# Side-chain replacements in a minibinder against a YkgJ family cysteine cluster protein

A tryptophan, set on a helix among charged neighbours, is the most distinctive residue of this site on the YkgJ family cysteine cluster protein. The site also takes in a helical isoleucine, valine-bearing strands and a region of loops and cysteines.

Target sequence: MVTEIAPEKLKLIAAQKEDENWEFRSFLKTRIAGEEVDSLVHRLYKDISSQVDCKQCANCCRECSPVLHDKDITRLSQGTGMPVSEFIEKYLKKVENDYVFNQKPCPFLKNNLCTQYSYRPGDCRSYPHLHKKGFVFRLISVIDNYAVCPIVFHVYEELRKELGWKKRTRPGRVPTYG

Starting minibinder, 77 residues: SLRHLADMDYQEVMYYIATRHYPGKPPLSPDKKPKLDKEDEKILKQIREASKEERKTGNSERVERLVEKFVRRRKKR

The predicted pose of the binder on its target:
Amino acid sequence: MVTEIAPEKLKLIAAQKEDENWEFRSFLKTRIAGEEVDSLVHRLYKDISSQVDCKQCANCCRECSPVLHDKDITRLSQGTGMPVSEFIEKYLKKVENDYVFNQKPCPFLKNNLCTQYSYRPGDCRSYPHLHKKGFVFRLISVIDNYAVCPIVFHVYEELRKELGWKKRTRPGRVPTYG
Amino acid sequence: SLRHLADMDYQEVMYYIATRHYPGKPPLSPDKKPKLDKEDEKILKQIREASKEERKTGNSERVERLVEKFVRRRKKR
Repeated sequence: MVTEIAPEKLKLIAAQKEDENWEFRSFLKTRIAGEEVDSLVHRLYKDISSQVDCKQCANCCRECSPVLHDKDITRLSQGTGMPVSEFIEKYLKKVENDYVFNQKPCPFLKNNLCTQYSYRPGDCRSYPHLHKKGFVFRLISVIDNYAVCPIVFHVYEELRKELGWKKRTRPGRVPTYG
Repeated sequence: SLRHLADMDYQEVMYYIATRHYPGKPPLSPDKKPKLDKEDEKILKQIREASKEERKTGNSERVERLVEKFVRRRKKR
């Protein structure tokens, strides 16, 4: 059962558990086969995502930006009826050769709904990416999204419970496995 | 805090730093590897060392200066 959590509480919990979440990342990268982690995450994601209503949340649209590729920009330009060059100037900036929105919340968020839903970038369509292979290679973004997305929060929490992992409390102690 | 950079390889440090300059956190996976030249790698090595110092001392001033230096250099590329 997935308990609804207010966005400000997610941020607080993430701050309180920062060291724990990073230590658990280290365990996941070094102690378990990536394919086994993927299998667990995929099952947990299917279960947990069925219990969360993203229209009631929309926090990723408030706190995050997709990376926009040329195809994404073309689609959004079409959806807004704005030429591509004008769209880029109005809504986007470059970071390390990637386009992202130049503001948050996302300019197309209104009343917890995306006004450009049919034109969404690929990243928005696949967020939070927990259905994809290679979970352990995305753990930095997973920890970032833990503070933003209730689905990511619950998947990461349930994953550590299923693995029996506990934060180390003293130097030299071996973490407990389940 | 920047204390976790010491646990990352150079590509991960680059990704972590780059995502802090977005207006929000991007929902993306780091599938794309940024190109790093020799000077980038030198600064990233210093950043990882300074991250370890912050972990031991609690003082983040050196790692923050190095990250700012790295960011300024990357923005001019």

All structures here are predicted, and each binding outcome is computed from the modelled interface rather than measured. Every variant is made from, and compared with, the working design, meaning the best one so far.

## Pro23 to Ser

Binder Pro23, in helix 2, rests against target Lys93. With Ser in its place, predicted binding is essentially unchanged, and Pro stays. Serine only grazes target Lys93, Val95 and Val100, suggesting that the proline contact contributes little.

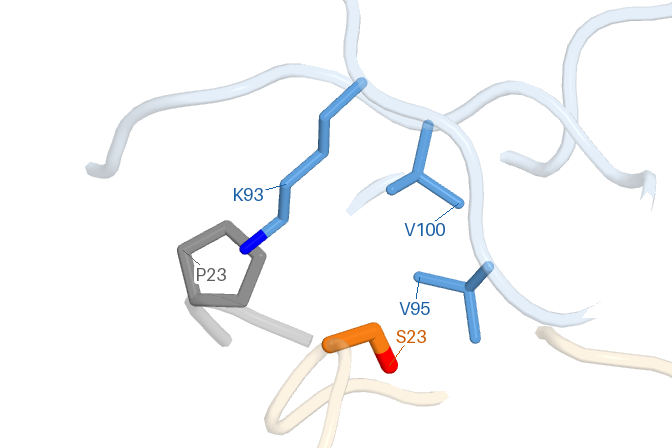
Pro23 to Ser near target Lys93, Val95 and Val100, with the old side chain gray, the new one orange and target residues blue. Only one of the repeated predictions is pictured each time, with dashes for its possible hydrogen bonds; the description keeps to bonds found in a majority of the models.

## Met8 to Ile

Ile replaces binder Met8, a loop residue lying against target Trp22 and Ile140. The variant ranks far worse and is dropped. No reliable pose emerges, but a β-branched side chain may fit poorly where flexible methionine can adapt.

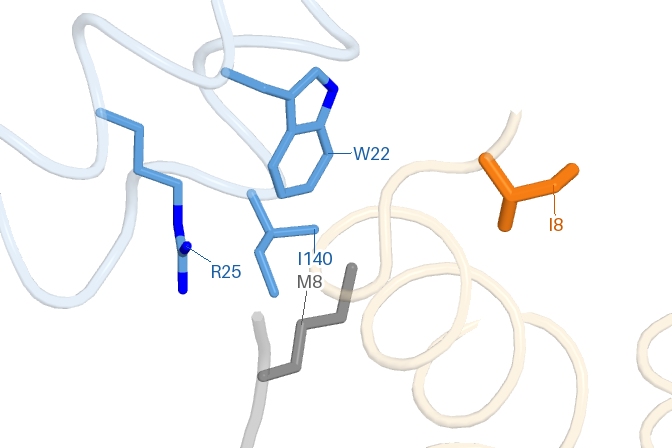
Met8 to Ile, overlaid on the earlier pose beside target Trp22, Arg25 and Ile140.

## Lys25 to Tyr

In the binder's loop, Lys25 shares a backbone hydrogen bond with target Glu63. Changing it to Tyr leaves expected affinity about the same, so Lys remains. The tyrosine meets target Val95 and Val100 and hydrogen-bonds to Asp98, while binder Tyr22 gains target Glu96. These gains may merely offset the lost bond.

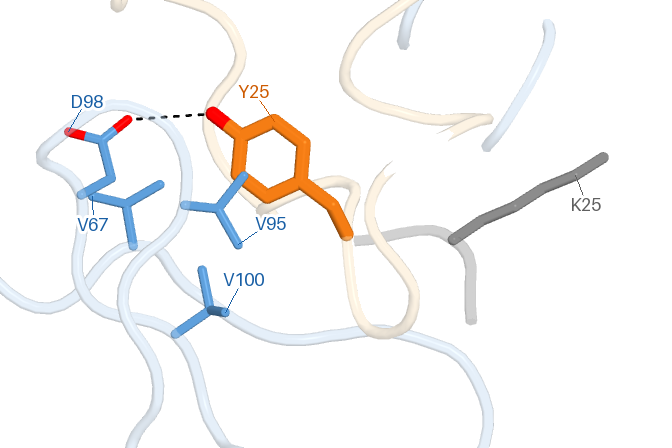
Lys25 to Tyr with target Val67, Val95, Asp98 and Val100.

## His4 to Met, Tyr15 to Asn, Lys25 to Asn and Ser29 to Glu

Binder His4 touches target Glu18 and Trp22, Tyr15 covers target Ile140 and Ser141, Lys25 bonds to target Glu63, and Ser29 has no stable partner. Replaced by Met, Asn, Asn and Glu respectively, they give a variant predicted to bind far worse, which is discarded. Its pose is uncertain; losing ring packing at positions 4 and 15 is one possible cause.

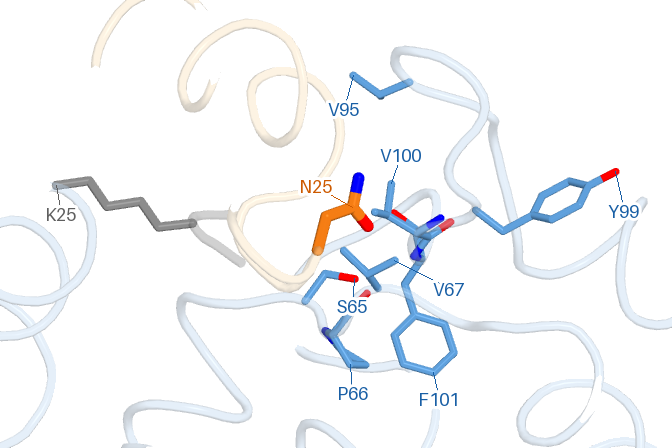
Lys25 to Asn, overlaid on the earlier pose near target Ser65, Val67, Val95 and Val100.

## Pro23 to Tyr

Binder Pro23, still against target Lys93, now becomes Tyr. This replacement is expected to enhance affinity and enters the working design. The tyrosine lies against target Val95 and Asp98 and hydrogen-bonds to the latter, while binder Tyr22 reaches target Glu96. A ring tipped with a hydroxyl plausibly suits this partly nonpolar, partly acidic surface.

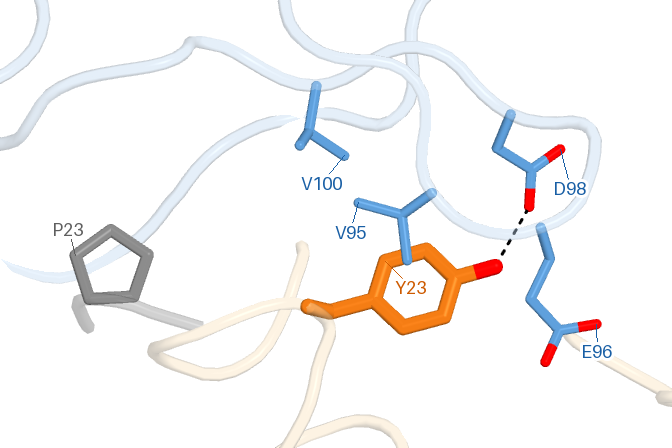
Pro23 to Tyr with target Val95, Glu96, Asp98 and Val100.

## Lys32 to Tyr

Tyr replaces binder Lys32, a loop residue salt-bridged to target Asp98. The variant ranks about level and is not adopted. Tyrosine only brushes target Glu96, so the bridge appears dispensable, as solvent-exposed ion pairs often are.

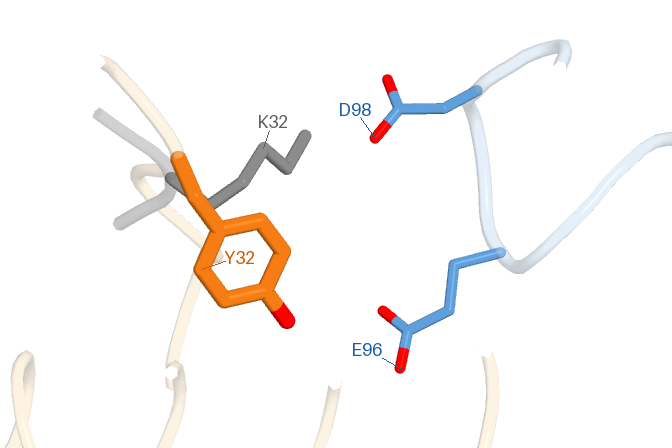
Lys32 to Tyr beside target Glu96 and Asp98.

## Arg20 to Val, Tyr22 to Met, Tyr23 to Phe and Arg77 to Asn

In binder helix 2, Arg20 pairs with target Asp144, while Tyr22 and Tyr23 together cover target Val95, Glu96 and Asp98; terminal Arg77 has no lasting contact. With Val, Met, Phe and Asn respectively, predicted binding is greatly reduced, and none is kept. Met22 and Phe23 still meet the target's strands, but the Asp144 bridge and Asp98 hydrogen bond disappear. Packing alone may not compensate for them.

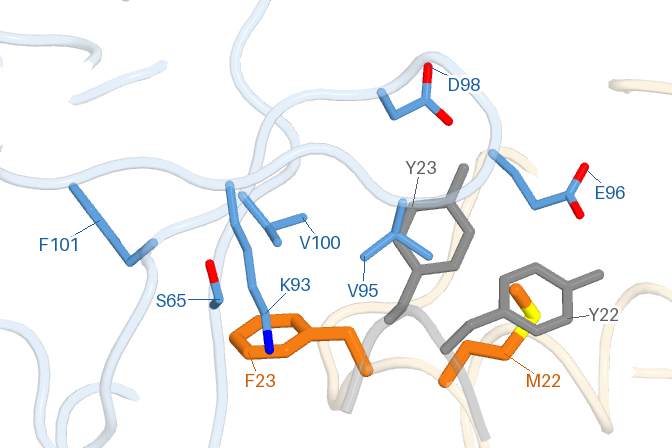
Tyr23 to Phe and Tyr22 to Met with target Lys93, Val95, Glu96, Asp98 and Val100.

## Glu12 to Trp, Pro26 to Tyr, Pro27 to Gln and Leu28 to Met

Binder Glu12, in helix 2, bridges target Arg25 and Lys29. In the binder's loop, Pro26 touches target Asp144, Pro27 skims target Ser65 and Val67, and Leu28 occupies a pocket lined by target Cys64, Ser65, Pro66, Asp123, Cys124 and Tyr127. The variant carrying Trp, Tyr, Gln and Met ranks far worse and is set aside. The loop gains contacts, but Trp12 forms neither salt bridge, and binder Met8 and Tyr15 lose target Ile140 and Ser141 respectively. Those losses probably outweigh the gains.

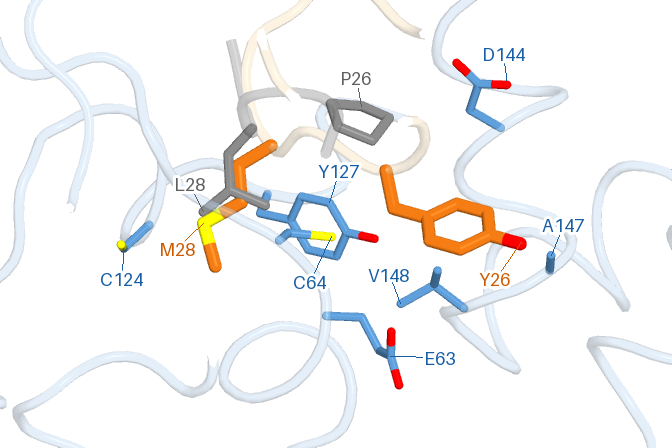
Leu28 to Met and Pro26 to Tyr with target Glu63, Cys64, Cys124, Tyr127 and Asp144.

## Pro34 to Phe

Binder Pro34, a loop residue without a consistent target partner, changes to Phe. The result is predicted to bind better and becomes the working design. The ring leans on target Glu96; elsewhere, binder His4 bonds to target Asp19, and Lys25 engages target Ser65 and Gln103. Both added packing and a resettled loop could contribute.

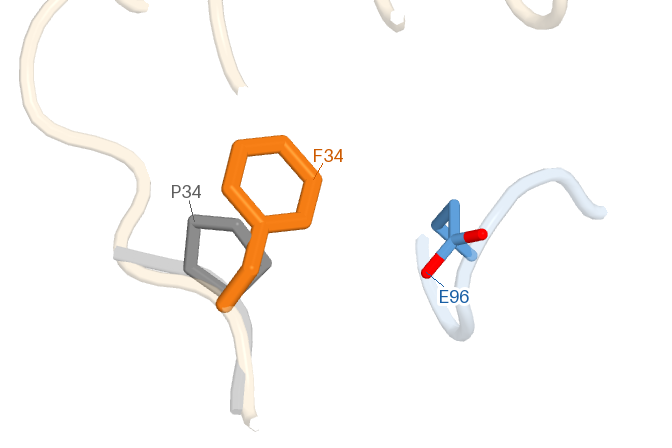
Pro34 to Phe beside target Glu96.

## Arg3 to Lys, Pro26 to Ile, Leu28 to Met and Ser29 to Asn

In the current model, binder Arg3 pairs with target Asp19, Pro26 and Leu28 only skim the region around target Ser65, and Ser29 touches target Val67. Introducing Lys, Ile, Met and Asn respectively improves predicted binding, and all are carried forward.

Lys3 and Asn29 keep the same partners. Ile26 makes backbone hydrogen bonds with target Glu63 and Ser65 and contacts Cys64 and Asp144. Met28 fills the pocket, reaching target Cys60, and its backbone bonds to target Ser65 and His129. Binder Asp31 also pairs with target Arg138. A better-seated loop is the likely explanation, although no replacement can be credited alone.

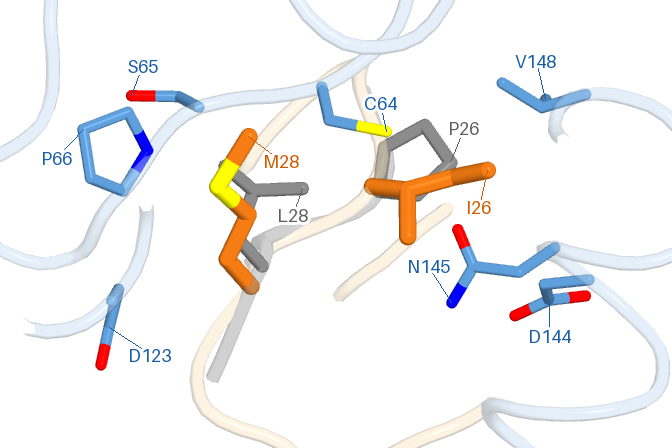
Leu28 to Met and Pro26 to Ile with target Cys64, Ser65, Pro66, Asp123 and Asp144.

## Tyr15 to Leu, Ile26 to Phe, Arg65 to Lys and Lys75 to Leu

Binder Tyr15 covers target Ile140 and Ser141, and Ile26 bonds to the target's backbone; Arg65 and Lys75, in binder helix 4, lack stable partners. Changing them to Leu, Phe, Lys and Leu is expected to reduce affinity, so the working design stands. Leu15 retains only target Ile140, and Phe26 loses the backbone bonds. The ring may be too bulky there, though the smaller residue at 15 could also matter.

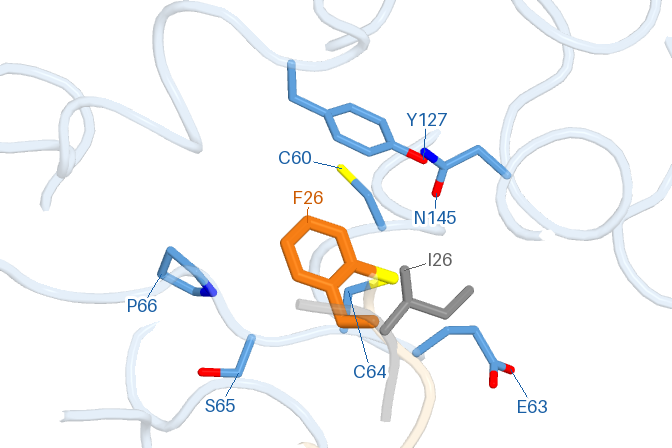
Ile26 to Phe with target Glu63, Cys64, Ser65 and Asn145.

## Tyr23 to Leu, Met28 to Tyr, Lys32 to Glu and Arg74 to Gln

Binder Tyr23 and Lys32 engage target Asp98, Met28 fills the pocket, and Arg74, in helix 4, bridges to target Glu96. With Leu at 23, Tyr at 28, Glu at 32 and Gln at 74, the variant is predicted to bind far worse and is dropped. The pose shifts, and none of the new residues holds a persistent contact. Crowding in the pocket and repulsion from the acidic patch are both plausible causes.

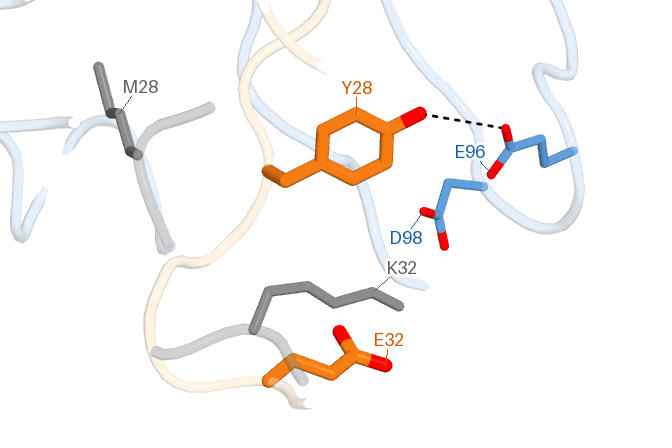
Met28 to Tyr and Lys32 to Glu with target Glu96 and Asp98, the old binder overlaid on the new pose.

## His4 to Tyr

Tyr replaces binder His4, which hydrogen-bonds from helix 1 to target Asp19 and rests on Trp22. Predicted binding hardly moves, and His is retained. Tyrosine reproduces these contacts, suggesting that either polar ring serves.

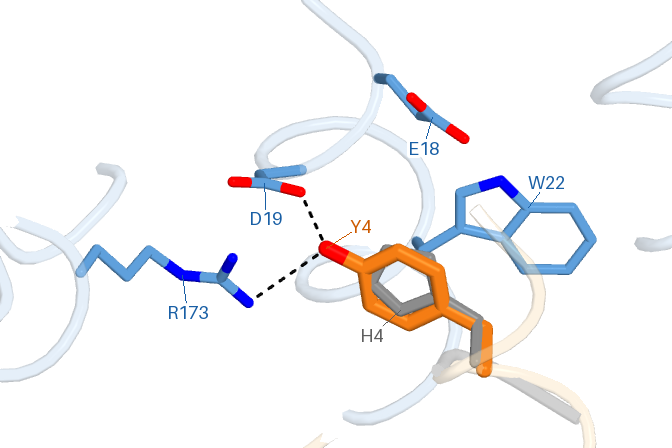
His4 to Tyr with target Glu18, Asp19 and Trp22.

## Asp7 to Thr, Ile26 to Ala, Phe34 to Trp and Arg74 to Tyr

Binder Asp7, in helix 1, grazes target Arg25 and Ser26, Ile26 holds the target's backbone, and Phe34 and Arg74 meet target Glu96. Their replacement by Thr, Ala, Trp and Tyr ranks worse and is not kept. Thr7 and Tyr74 hydrogen-bond to target Arg25 and Glu96 respectively, but Ala26 and Trp34 make only glancing contact. Looser loop packing or the lost Arg74 salt bridge may be responsible.

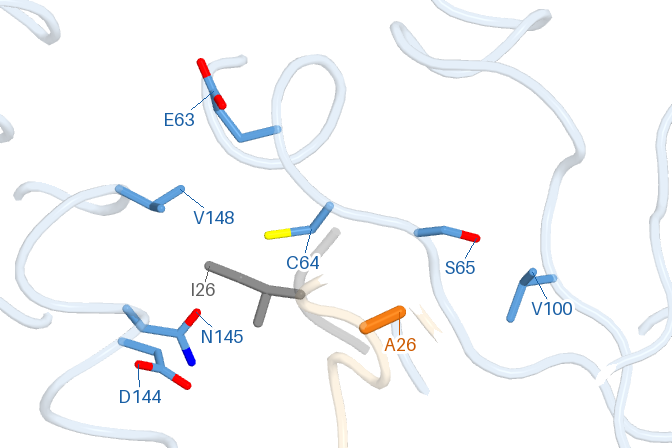
Ile26 to Ala with target Glu63, Cys64, Ser65 and Asp144.

## Thr19 to Asn

Binder Thr19, in helix 2, scarcely reaches target Asp144. With Asn there, predicted binding is reduced, so Thr stays. Asparagine gains a hydrogen bond to that aspartate, and the contacts do not explain the decline.

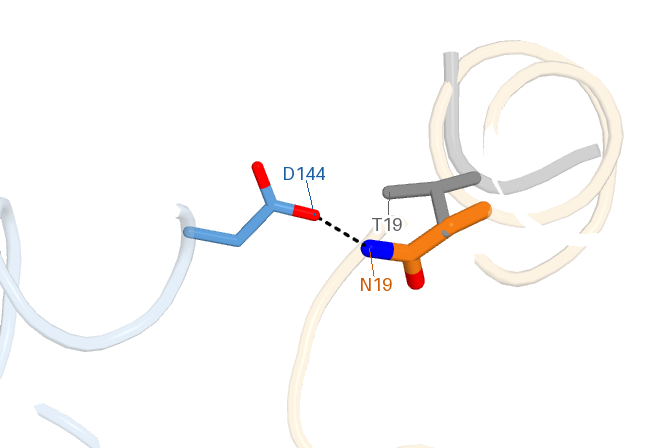
Thr19 to Asn beside target Asp144.

## Lys3 to Arg, Tyr23 to Pro, Lys25 to His and Met28 to Ala

Binder Lys3 pairs with target Asp19, Tyr23 engages target Val95, Asp98 and Val100, Lys25 bonds to the backbone of target Phe101 and Gln103, and Met28 occupies the pocket. Substituting Arg, Pro, His and Ala is expected to reduce affinity sharply, and the working design is unaltered. Arg3 keeps the bridge, while Pro23 and His25 bond instead to target Lys93 and Ser65. Ala28 keeps its backbone bond to target Ser65 but packs only against Tyr127. The emptied pocket and missing tyrosine probably both matter.

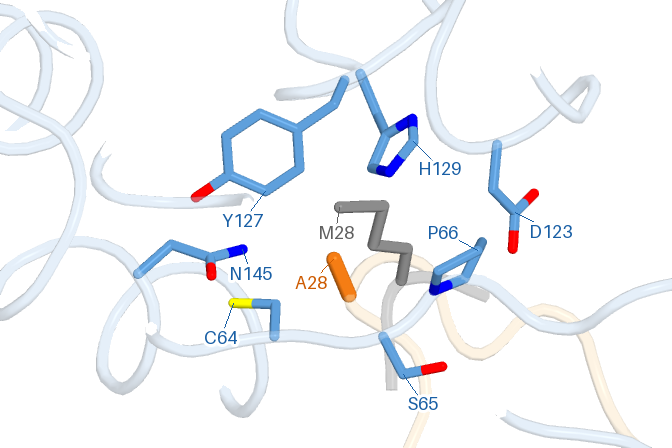
Met28 to Ala with target Cys64, Ser65, Pro66, Asp123 and Tyr127.

## The resulting design and the target's preferences

The best design overall carries Arg3 to Lys, Pro23 to Tyr, Pro26 to Ile, Leu28 to Met, Ser29 to Asn and Pro34 to Phe. It is predicted to bind far better than the starting design, with a confidently modelled interface.

Final sequence: SLKHLADMDYQEVMYYIATRHYYGKIPMNPDKKFKLDKEDEKILKQIREASKEERKTGNSERVERLVEKFVRRRKKR

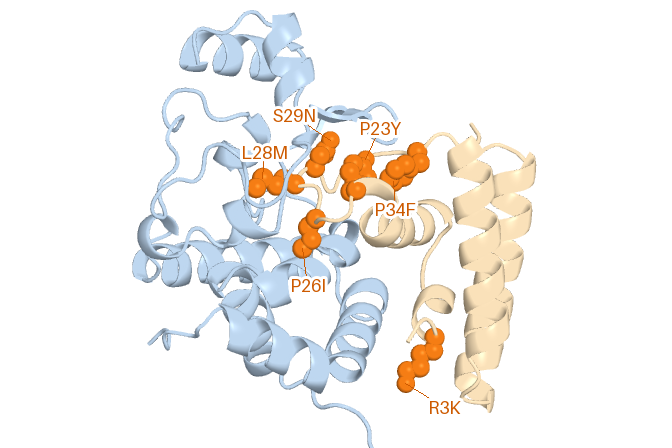
The final complex, with the target pale blue, the binder pale orange and side chains that differ from the start as orange spheres.

Around target Trp22 and Ile140, the predictions favor flexible Met at binder position 8 and a polar ring at 4, accompanied by Tyr15 and Tyr16. Binder Glu12 and Arg20 supply complementary charges to target Arg25, Lys29 and Asp144, although neither is tested alone. Along the target's Val95 to Val100 stretch, Tyr at binder position 23 and Phe at 34 have the clearest support, each improving predicted binding by itself.

By the target's cysteines, combined replacements point to Ile at binder position 26 and Met at 28, nonpolar side chains that pack while their backbone hydrogen-bonds to the target. The predictions disfavor Ile at 8, Asn at 19, combinations that remove the charge at 12 or 20, and combinations that put alanine or an aromatic ring at 26 or 28.